The surface this nanobody covers is made of helices, a short strand and the loops beside them, with small hydrophobic side chains lying among charged ones. It belongs to a DUF2087 domain-containing protein from Rhodoplanes roseus.

Target sequence: MKVERLARYFDAGGRLVRWPGKHSDRLSCLWVLWSRLPARAVMSEPAVNEALKAAHLFGDHVLLRRELVDLGLLARTPDGREYRRVEQPPPAEARALIRHLAVRAG

Starting nanobody: QVQLQESGGGLVQAGGSLRLSCAASGSISSSFAMGWYRQAPGKQRELVAVIYDGKIIYADSVKGRFTISRDNAKNTVYLQMDSLRPEDTAVYYCNAFNPLRPGGSYWGQGTQVTVSS

Co-folded model of the target and the binder:
Amino acid sequence: MKVERLARYFDAGGRLVRWPGKHSDRLSCLWVLWSRLPARAVMSEPAVNEALKAAHLFGDHVLLRRELVDLGLLARTPDGREYRRVEQPPPAEARALIRHLAVRAG
Amino acid sequence: QVQLQESGGGLVQAGGSLRLSCAASGSISSSFAMGWYRQAPGKQRELVAVIYDGKIIYADSVKGRFTISRDNAKNTVYLQMDSLRPEDTAVYYCNAFNPLRPGGSYWGQGTQVTVSS
Repeated sequence: MKVERLARYFDAGGRLVRWPGKHSDRLSCLWVLWSRLPARAVMSEPAVNEALKAAHLFGDHVLLRRELVDLGLLARTPDGREYRRVEQPPPAEARALIRHLAVRAG
Repeated sequence: QVQLQESGGGLVQAGGSLRLSCAASGSISSSFAMGWYRQAPGKQRELVAVIYDGKIIYADSVKGRFTISRDNAKNTVYLQMDSLRPEDTAVYYCNAFNPLRPGGSYWGQGTQVTVSS
């Protein structure tokens, strides 16, 4: 099942183990990271950086932060001082993956 | 499920001090980032301080005046607020957040801090 295949991008601890090659897989994984950020809250760039560093294993939190912003999941001010999670419902596939990972984590 | 309860808010004159506490219960662990956000009328809730894995991040506006600390034995996080200013007036919210778990962000009900001139 596609959700089970996508879940393999995350280790048992919930960390993204590699950057997917396929764009649709990347999007689903980014929605997982989005789901973990505090809702309706303004964060600093260092706070976002620490959350993303904790959440993946390939040492490139800048890539992840840029992708989240470029795809409209994370909004930032032009000076980069304020970030916020864009509040919108995830697509069905991403929502299923988020739910699957939450159940797997126990 | 995590439940957070703030206490310690109130009315204080400018230059004064307050200490906020946030007791966490439920399925909380030391792996959670815990911290404080605040919301002034007409504004978005903004980060004040967060502590995660021994690292502390403060908003620029509170550095040198506020100190966050954590007591893992009591599952409690504290915010010592010194040299308070009227601009610090807000509802202060405790937050617990797990960067490794989907949907793991939790909020308290908030405690009002009012700083009079």

Every structure and binding outcome here comes from computation, not from experiment. Numbering runs sequentially along each chain and follows no antibody scheme.

At the start, the binder's framework residues R45 and L47 form backbone hydrogen bonds with V42 in the target's strand, while its Y37 and W107 rest against target A41. CDR2 lies along the target helix bearing E50, A51 and A54, and CDR3 reaches from that helix toward target R36 and I98. Each mutant is made from, and compared with, the best design so far, called the parent.

The first mutant is L100->W in CDR3, where the leucine lies against target R15 and its backbone hydrogen-bonds to target R36. The result is a large predicted loss, and the parent stays. The mutant cannot be placed reliably on the target, so there are no new contacts to interpret. Tryptophan may simply be too bulky for this part of the loop.

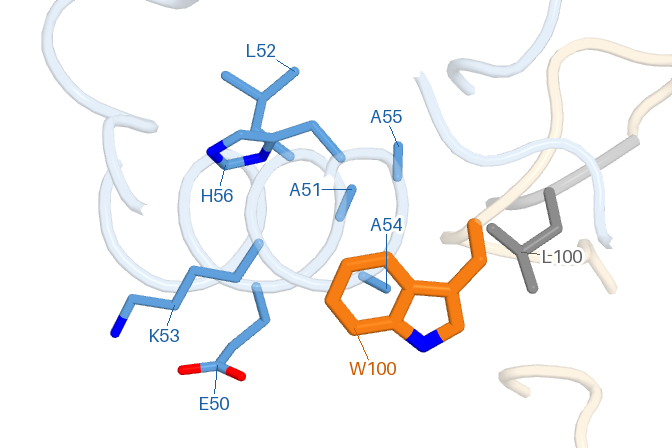
L100->W laid onto the parent's pose near target residues E50 to H56, with the old side chain gray, the new one orange and the target's residues blue. Dashes in these pictures mark polar contacts in a single prediction; a bond that most other predictions lack is treated as absent in the text.

P99->M replaces the neighbouring proline, which touches target A51 and A54 and makes a backbone hydrogen bond to target R36. Predicted binding is essentially unchanged, so proline remains. Methionine keeps the bond and reaches target L33, R36, L37, A51 and A55, but binder L100 loses its own bond to R36 and binder P102 leaves target I98. The new packing seems to be offset elsewhere in the loop.

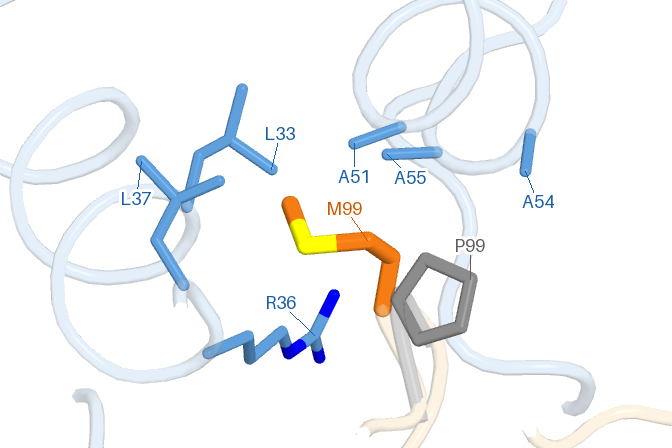
P99->M with target L33, R36, L37, A51, A54 and A55.

In CDR1, A33->M lengthens a side chain that has no consistent contact with the target. This brings a predicted gain, and the mutant becomes the parent. Methionine lies against target E50, and binder L47 now meets target M43. A long, flexible side chain probably bridges a gap that alanine leaves open.

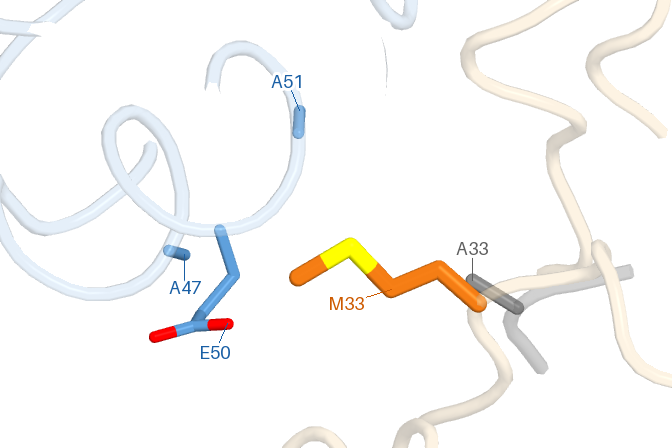
A33->M beside target A47, E50 and A51.

N95->D puts a negative charge at the base of CDR3, where the asparagine only grazes target P38. A large predicted loss follows, and the replacement is dropped. The nanobody sits in a different pose, with the aspartate in a salt bridge to target R99. The charge may be poorly accommodated in the original arrangement, and a new salt bridge is no sign of progress when the whole binder has moved.

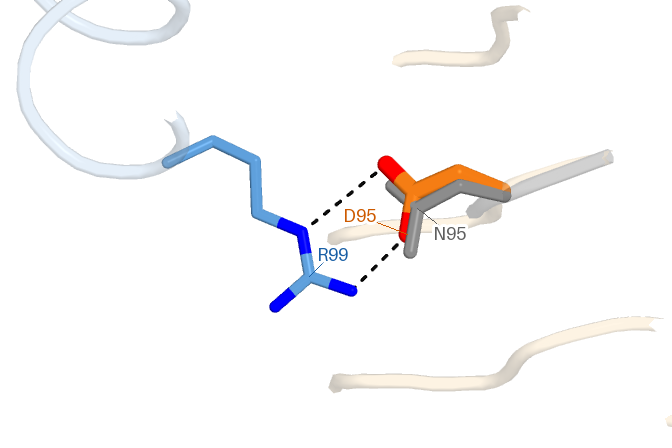
N95->D with target R99, the parent laid onto the mutant's pose.

P99->L returns to the proline that covers target A51 and A54 and bonds through its backbone to target R36. The mutant shows a predicted loss and is set aside. Leucine retains the hydrogen bond and the A51 contact but gives up A54. Since methionine is tolerated, the proline ring is not indispensable; branched leucine perhaps cannot find the compensating contacts that methionine does.

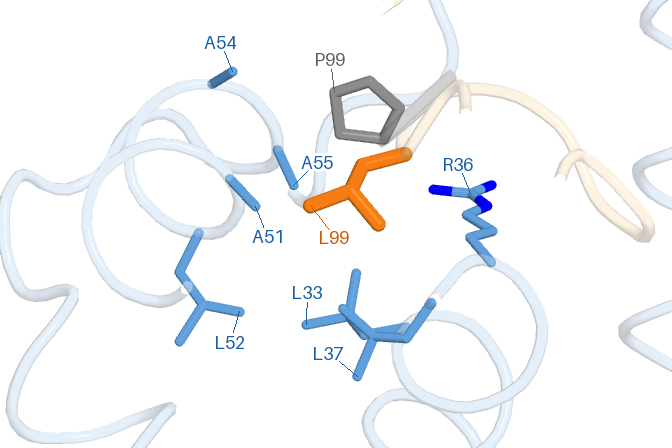
P99->L among target L33, R36, L37, A51 and A54.

In the current parent, binder L100 only brushes target G13, G14, R15, R36, A54 and A55, and L100->I moves its branch point toward the backbone. The prediction stays about level, and leucine is kept. Isoleucine settles against target R15 and A54. Meanwhile binder P102 trades target I98 for L101, binder G103 loses its backbone hydrogen bond with target S35, and binder R45 approaches the similarly charged target R40. These changes appear to cancel.

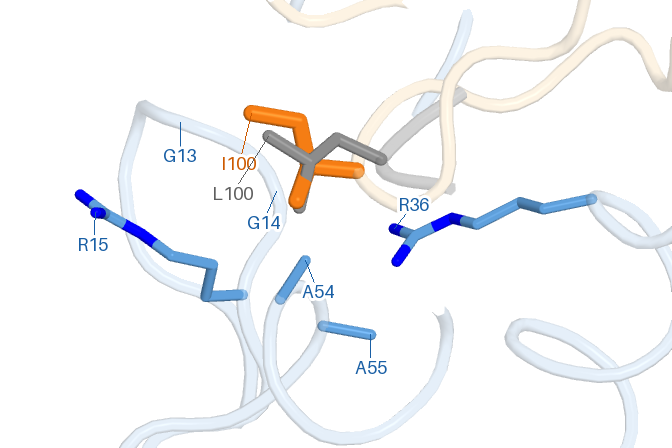
L100->I with target G13, G14, R15, R36, A54 and A55.

N98->Y places an aromatic ring at a CDR3 position that makes only glancing contact with target R36. It produces a predicted loss and is not carried forward. Tyrosine finds no lasting partner on the target, although binder L100 picks up target A55. The contacts do not explain this result.

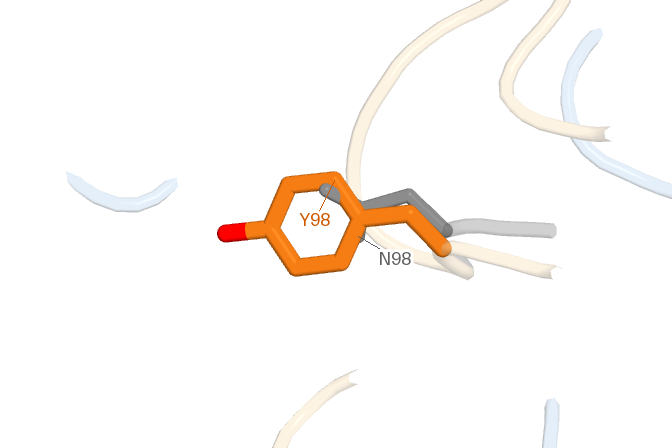
Close-up of N98->Y in the binder.

N98->Q keeps the amide of that same asparagine, at the fringe of target R36, and extends it by one carbon. Here too there is a predicted loss, so asparagine stays. Glutamine still only skims R36. Binder L100 again gains target A55, but binder L47 parts from target M43 and binder P99 loses its hydrogen bond to R36. Together, the two replacements suggest that N98 helps shape the loop despite hardly meeting the target.

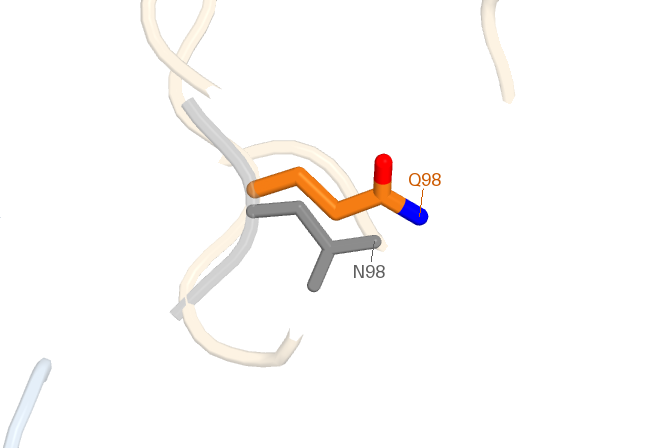
Close-up of N98->Q in the binder.

With P99->W, the largest side chain takes the place of the proline that sits on target A51 and A54 and bonds to target R36. The predicted loss is large, and the parent stands. No dependable pose emerges. A site that accepts compact proline or pliable methionine, yet disfavors leucine, probably has no room for a rigid double ring.

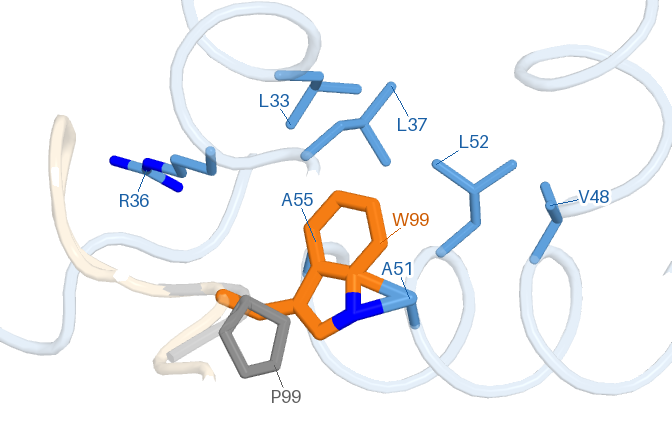
P99->W with target L33, R36, L37, V48, A51, L52 and A55.

L100->F puts a single aromatic ring where leucine sits loosely between the target's G13 to R15 loop and its R36, A54 and A55. Neither gain nor loss is predicted, and the parent is retained. Phenylalanine contacts target R15 and A54 and makes a backbone hydrogen bond to R36. In exchange, binder R101 and P102 lose target A105 and I98 respectively, and the bond between binder G103 and target S35 disappears. As with isoleucine, a closer fit here seems to loosen the next stretch of CDR3.

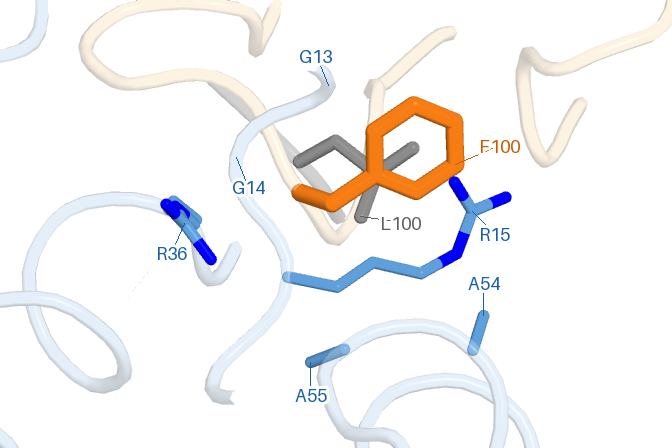
L100->F near target G13, G14, R15, R36, A54 and A55.

Further along CDR3, P102->W replaces a proline resting on target S35 and I98. The outcome is a predicted loss, and tryptophan is discarded. It touches I98 but not S35, and although binder L100 gains target A55, binder G103 no longer bonds to S35. The large ring may hold the loop's backbone away from the target helix.

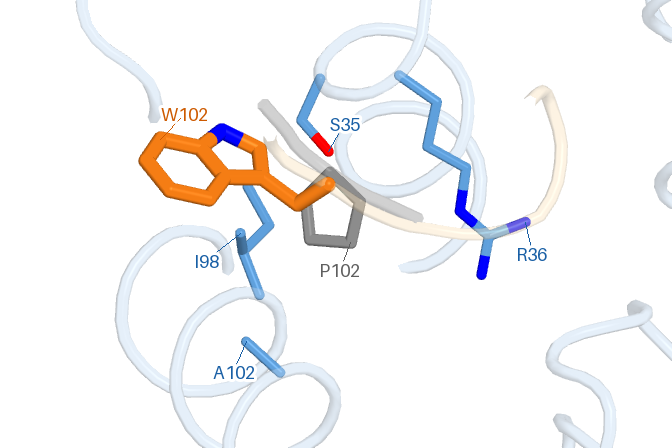
Binder P102->W with target S35, R36, I98 and A102.

P102->A trims the same proline, with its contacts to target S35 and I98, to a methyl group. A predicted gain makes this the new parent, now carrying A33->M/P102->A. Alanine keeps only the S35 contact, so added packing cannot account for the gain. One possibility is that a small residue without proline's backbone constraint lets this version of the loop settle more comfortably.

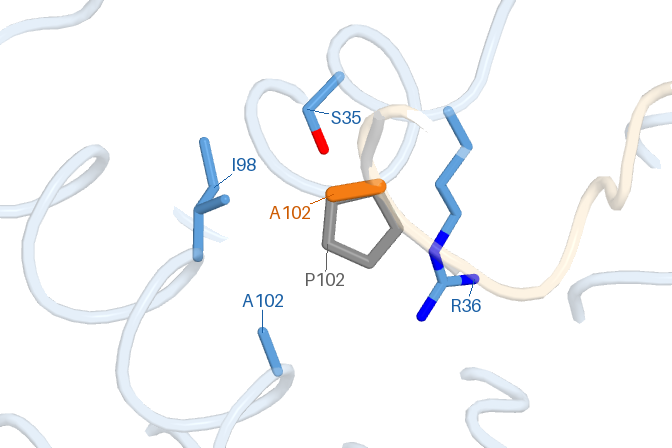
Binder P102->A with target S35, R36, I98 and A102.

F97->H exchanges a CDR3 phenylalanine, in contact with target P38, M43 and A51, for a smaller, polar ring. This yields a predicted gain, and the parent becomes A33->M/F97->H/P102->A. Histidine lies against target L37 and P38 and hydrogen-bonds to the backbone of target R36. Binder P99 gives up its bond to R36, binder L47 leaves target M43, and binder S105 leaves target P38. A ring that both packs and satisfies a backbone polar group is plausibly worth more than the contacts surrendered.

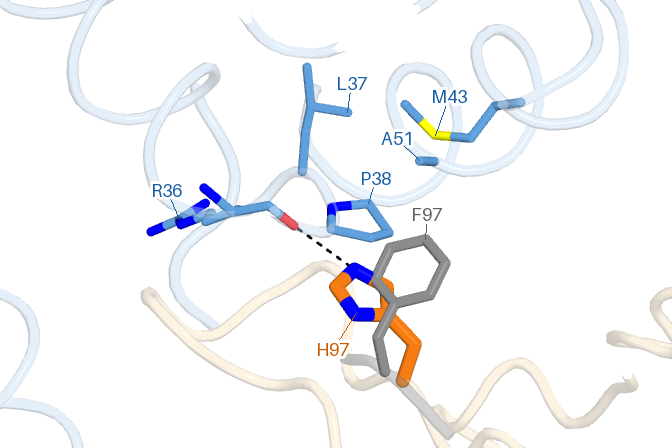
F97->H among target R36, L37, P38, M43 and A51.

A102->P restores the binder's original proline where alanine touches target S35, this time with H97 present. Predicted binding hardly moves, so alanine stays. Proline contacts target S35, I98 and A102, while binder R101 shifts from target A105 to target A102, touching it and bonding to its backbone. Alanine's earlier advantage thus appears to depend on the rest of the loop: a preference seen beside F97 need not hold beside H97.

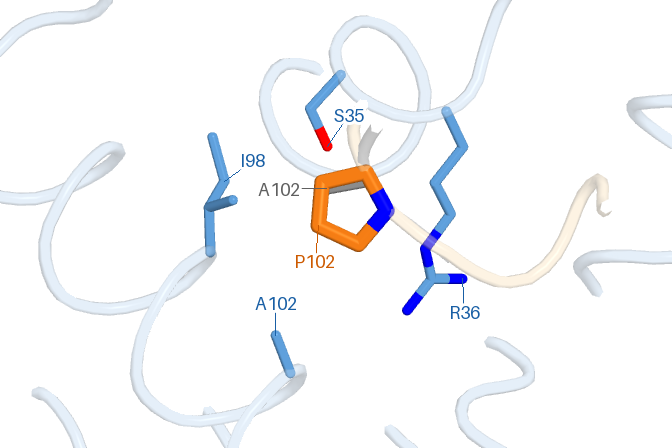
Binder A102->P with the target's S35, R36, I98 and A102.

Binder L100 now rests on target A55 and makes a backbone hydrogen bond to target R36, and L100->R gives the position a positive charge. The mutant registers a predicted loss and is not kept. Arginine preserves that bond, stretches along target G13, G14 and R15, and bonds to the backbone of target A54. However, its charge sits close to that of R15, and binder G103 loses its bond with target S35. Repulsion and the lost backbone bond probably outweigh the additions.

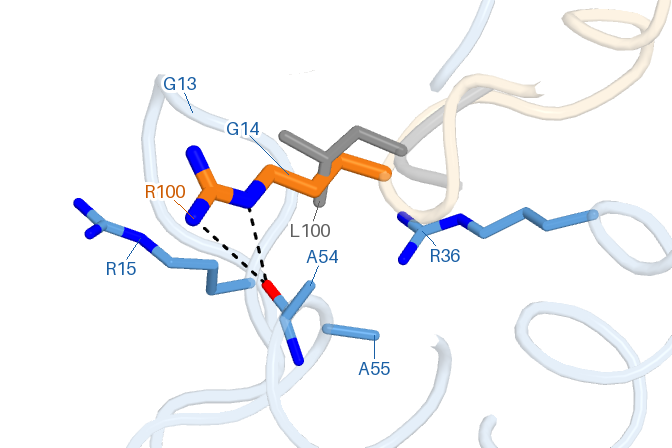
L100->R beside target G13, G14, R15, R36, A54 and A55.

L100->D puts the opposite charge in place of the leucine that touches target A55 and bonds to target R36. It gives a large predicted loss, leaving the parent in place. The mutant has no trustworthy pose. Although target arginines are nearby, a short carboxylate may be costly to strip of water where leucine, isoleucine and phenylalanine all fit.

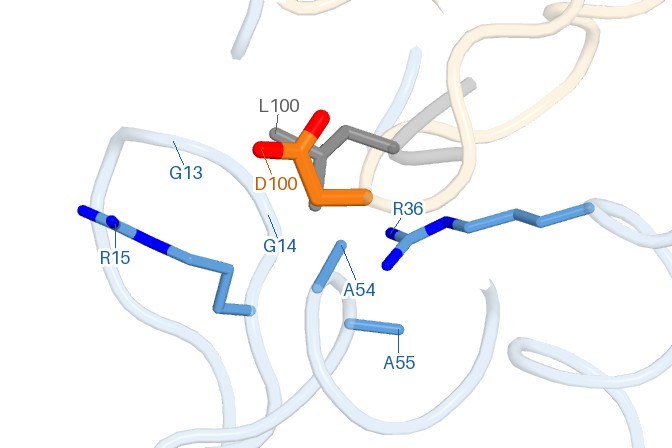
L100->D with target G13, G14, R15, R36, A54 and A55.

M33->L swaps the CDR1 methionine, which in this parent leans on target A51, for a branched side chain. The change brings a predicted loss, and methionine remains. Leucine makes only faint contact with target A47 and A51. Binder Y52 takes over from binder K55 in packing against target E50, and binder L100 loses its bond to target R36. Like alanine, leucine seems to lack the reach this position needs.

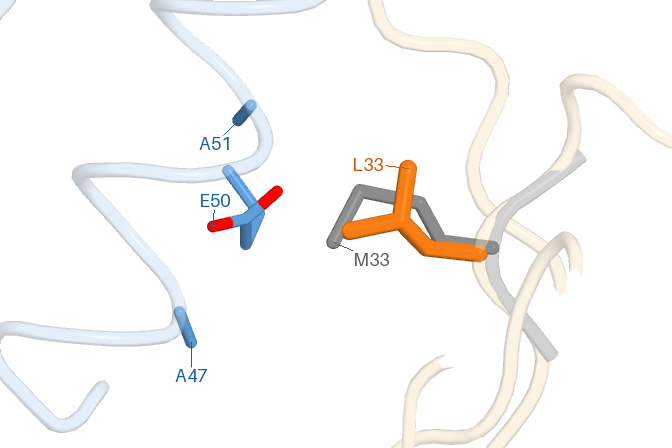
M33->L beside target A47, E50 and A51.

The best design overall is A33->M/F97->H/P102->A, which shows a large predicted gain over the starting nanobody and has a confidently modelled interface.

Final nanobody: QVQLQESGGGLVQAGGSLRLSCAASGSISSSFMMGWYRQAPGKQRELVAVIYDGKIIYADSVKGRFTISRDNAKNTVYLQMDSLRPEDTAVYYCNAHNPLRAGGSYWGQGTQVTVSS

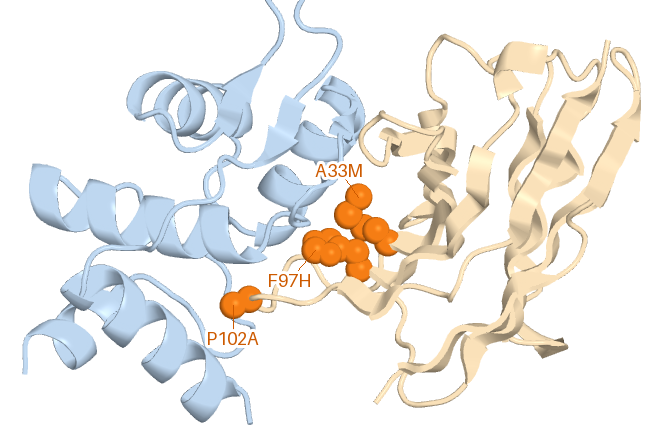
The whole final complex, with the target pale blue, the binder pale orange and the side chains that differ from the start as orange spheres.

Against this target, the predictions favor a binder that engages the backbone and fits closely over the alanine-rich helix. In the final model, binder R45 and L47 pair with target V42, binder Y37 and W107 cover target A41, and binder Y52 and I57 lie on the helix. Salt bridges join binder K55 to target E50 and binder D60 to target R81. None of these binder positions is varied here, so their preferences remain untested.

In the binder's loops, the predictions favor a long, unbranched methionine at 33, a hydrogen-bonding histidine at 97, and the original asparagines at 95 and 98. Position 99 suits proline and tolerates methionine, while 100 suits a hydrophobic residue such as leucine, isoleucine or phenylalanine. Position 102 is best kept small, with alanine and proline about equal once H97 is present. They argue against tryptophan at 99, 100 or 102, leucine at 33 or 99, aspartate at 95, either charge at 100, and extra side-chain contacts bought at the expense of CDR3's hold on target S35 and R36.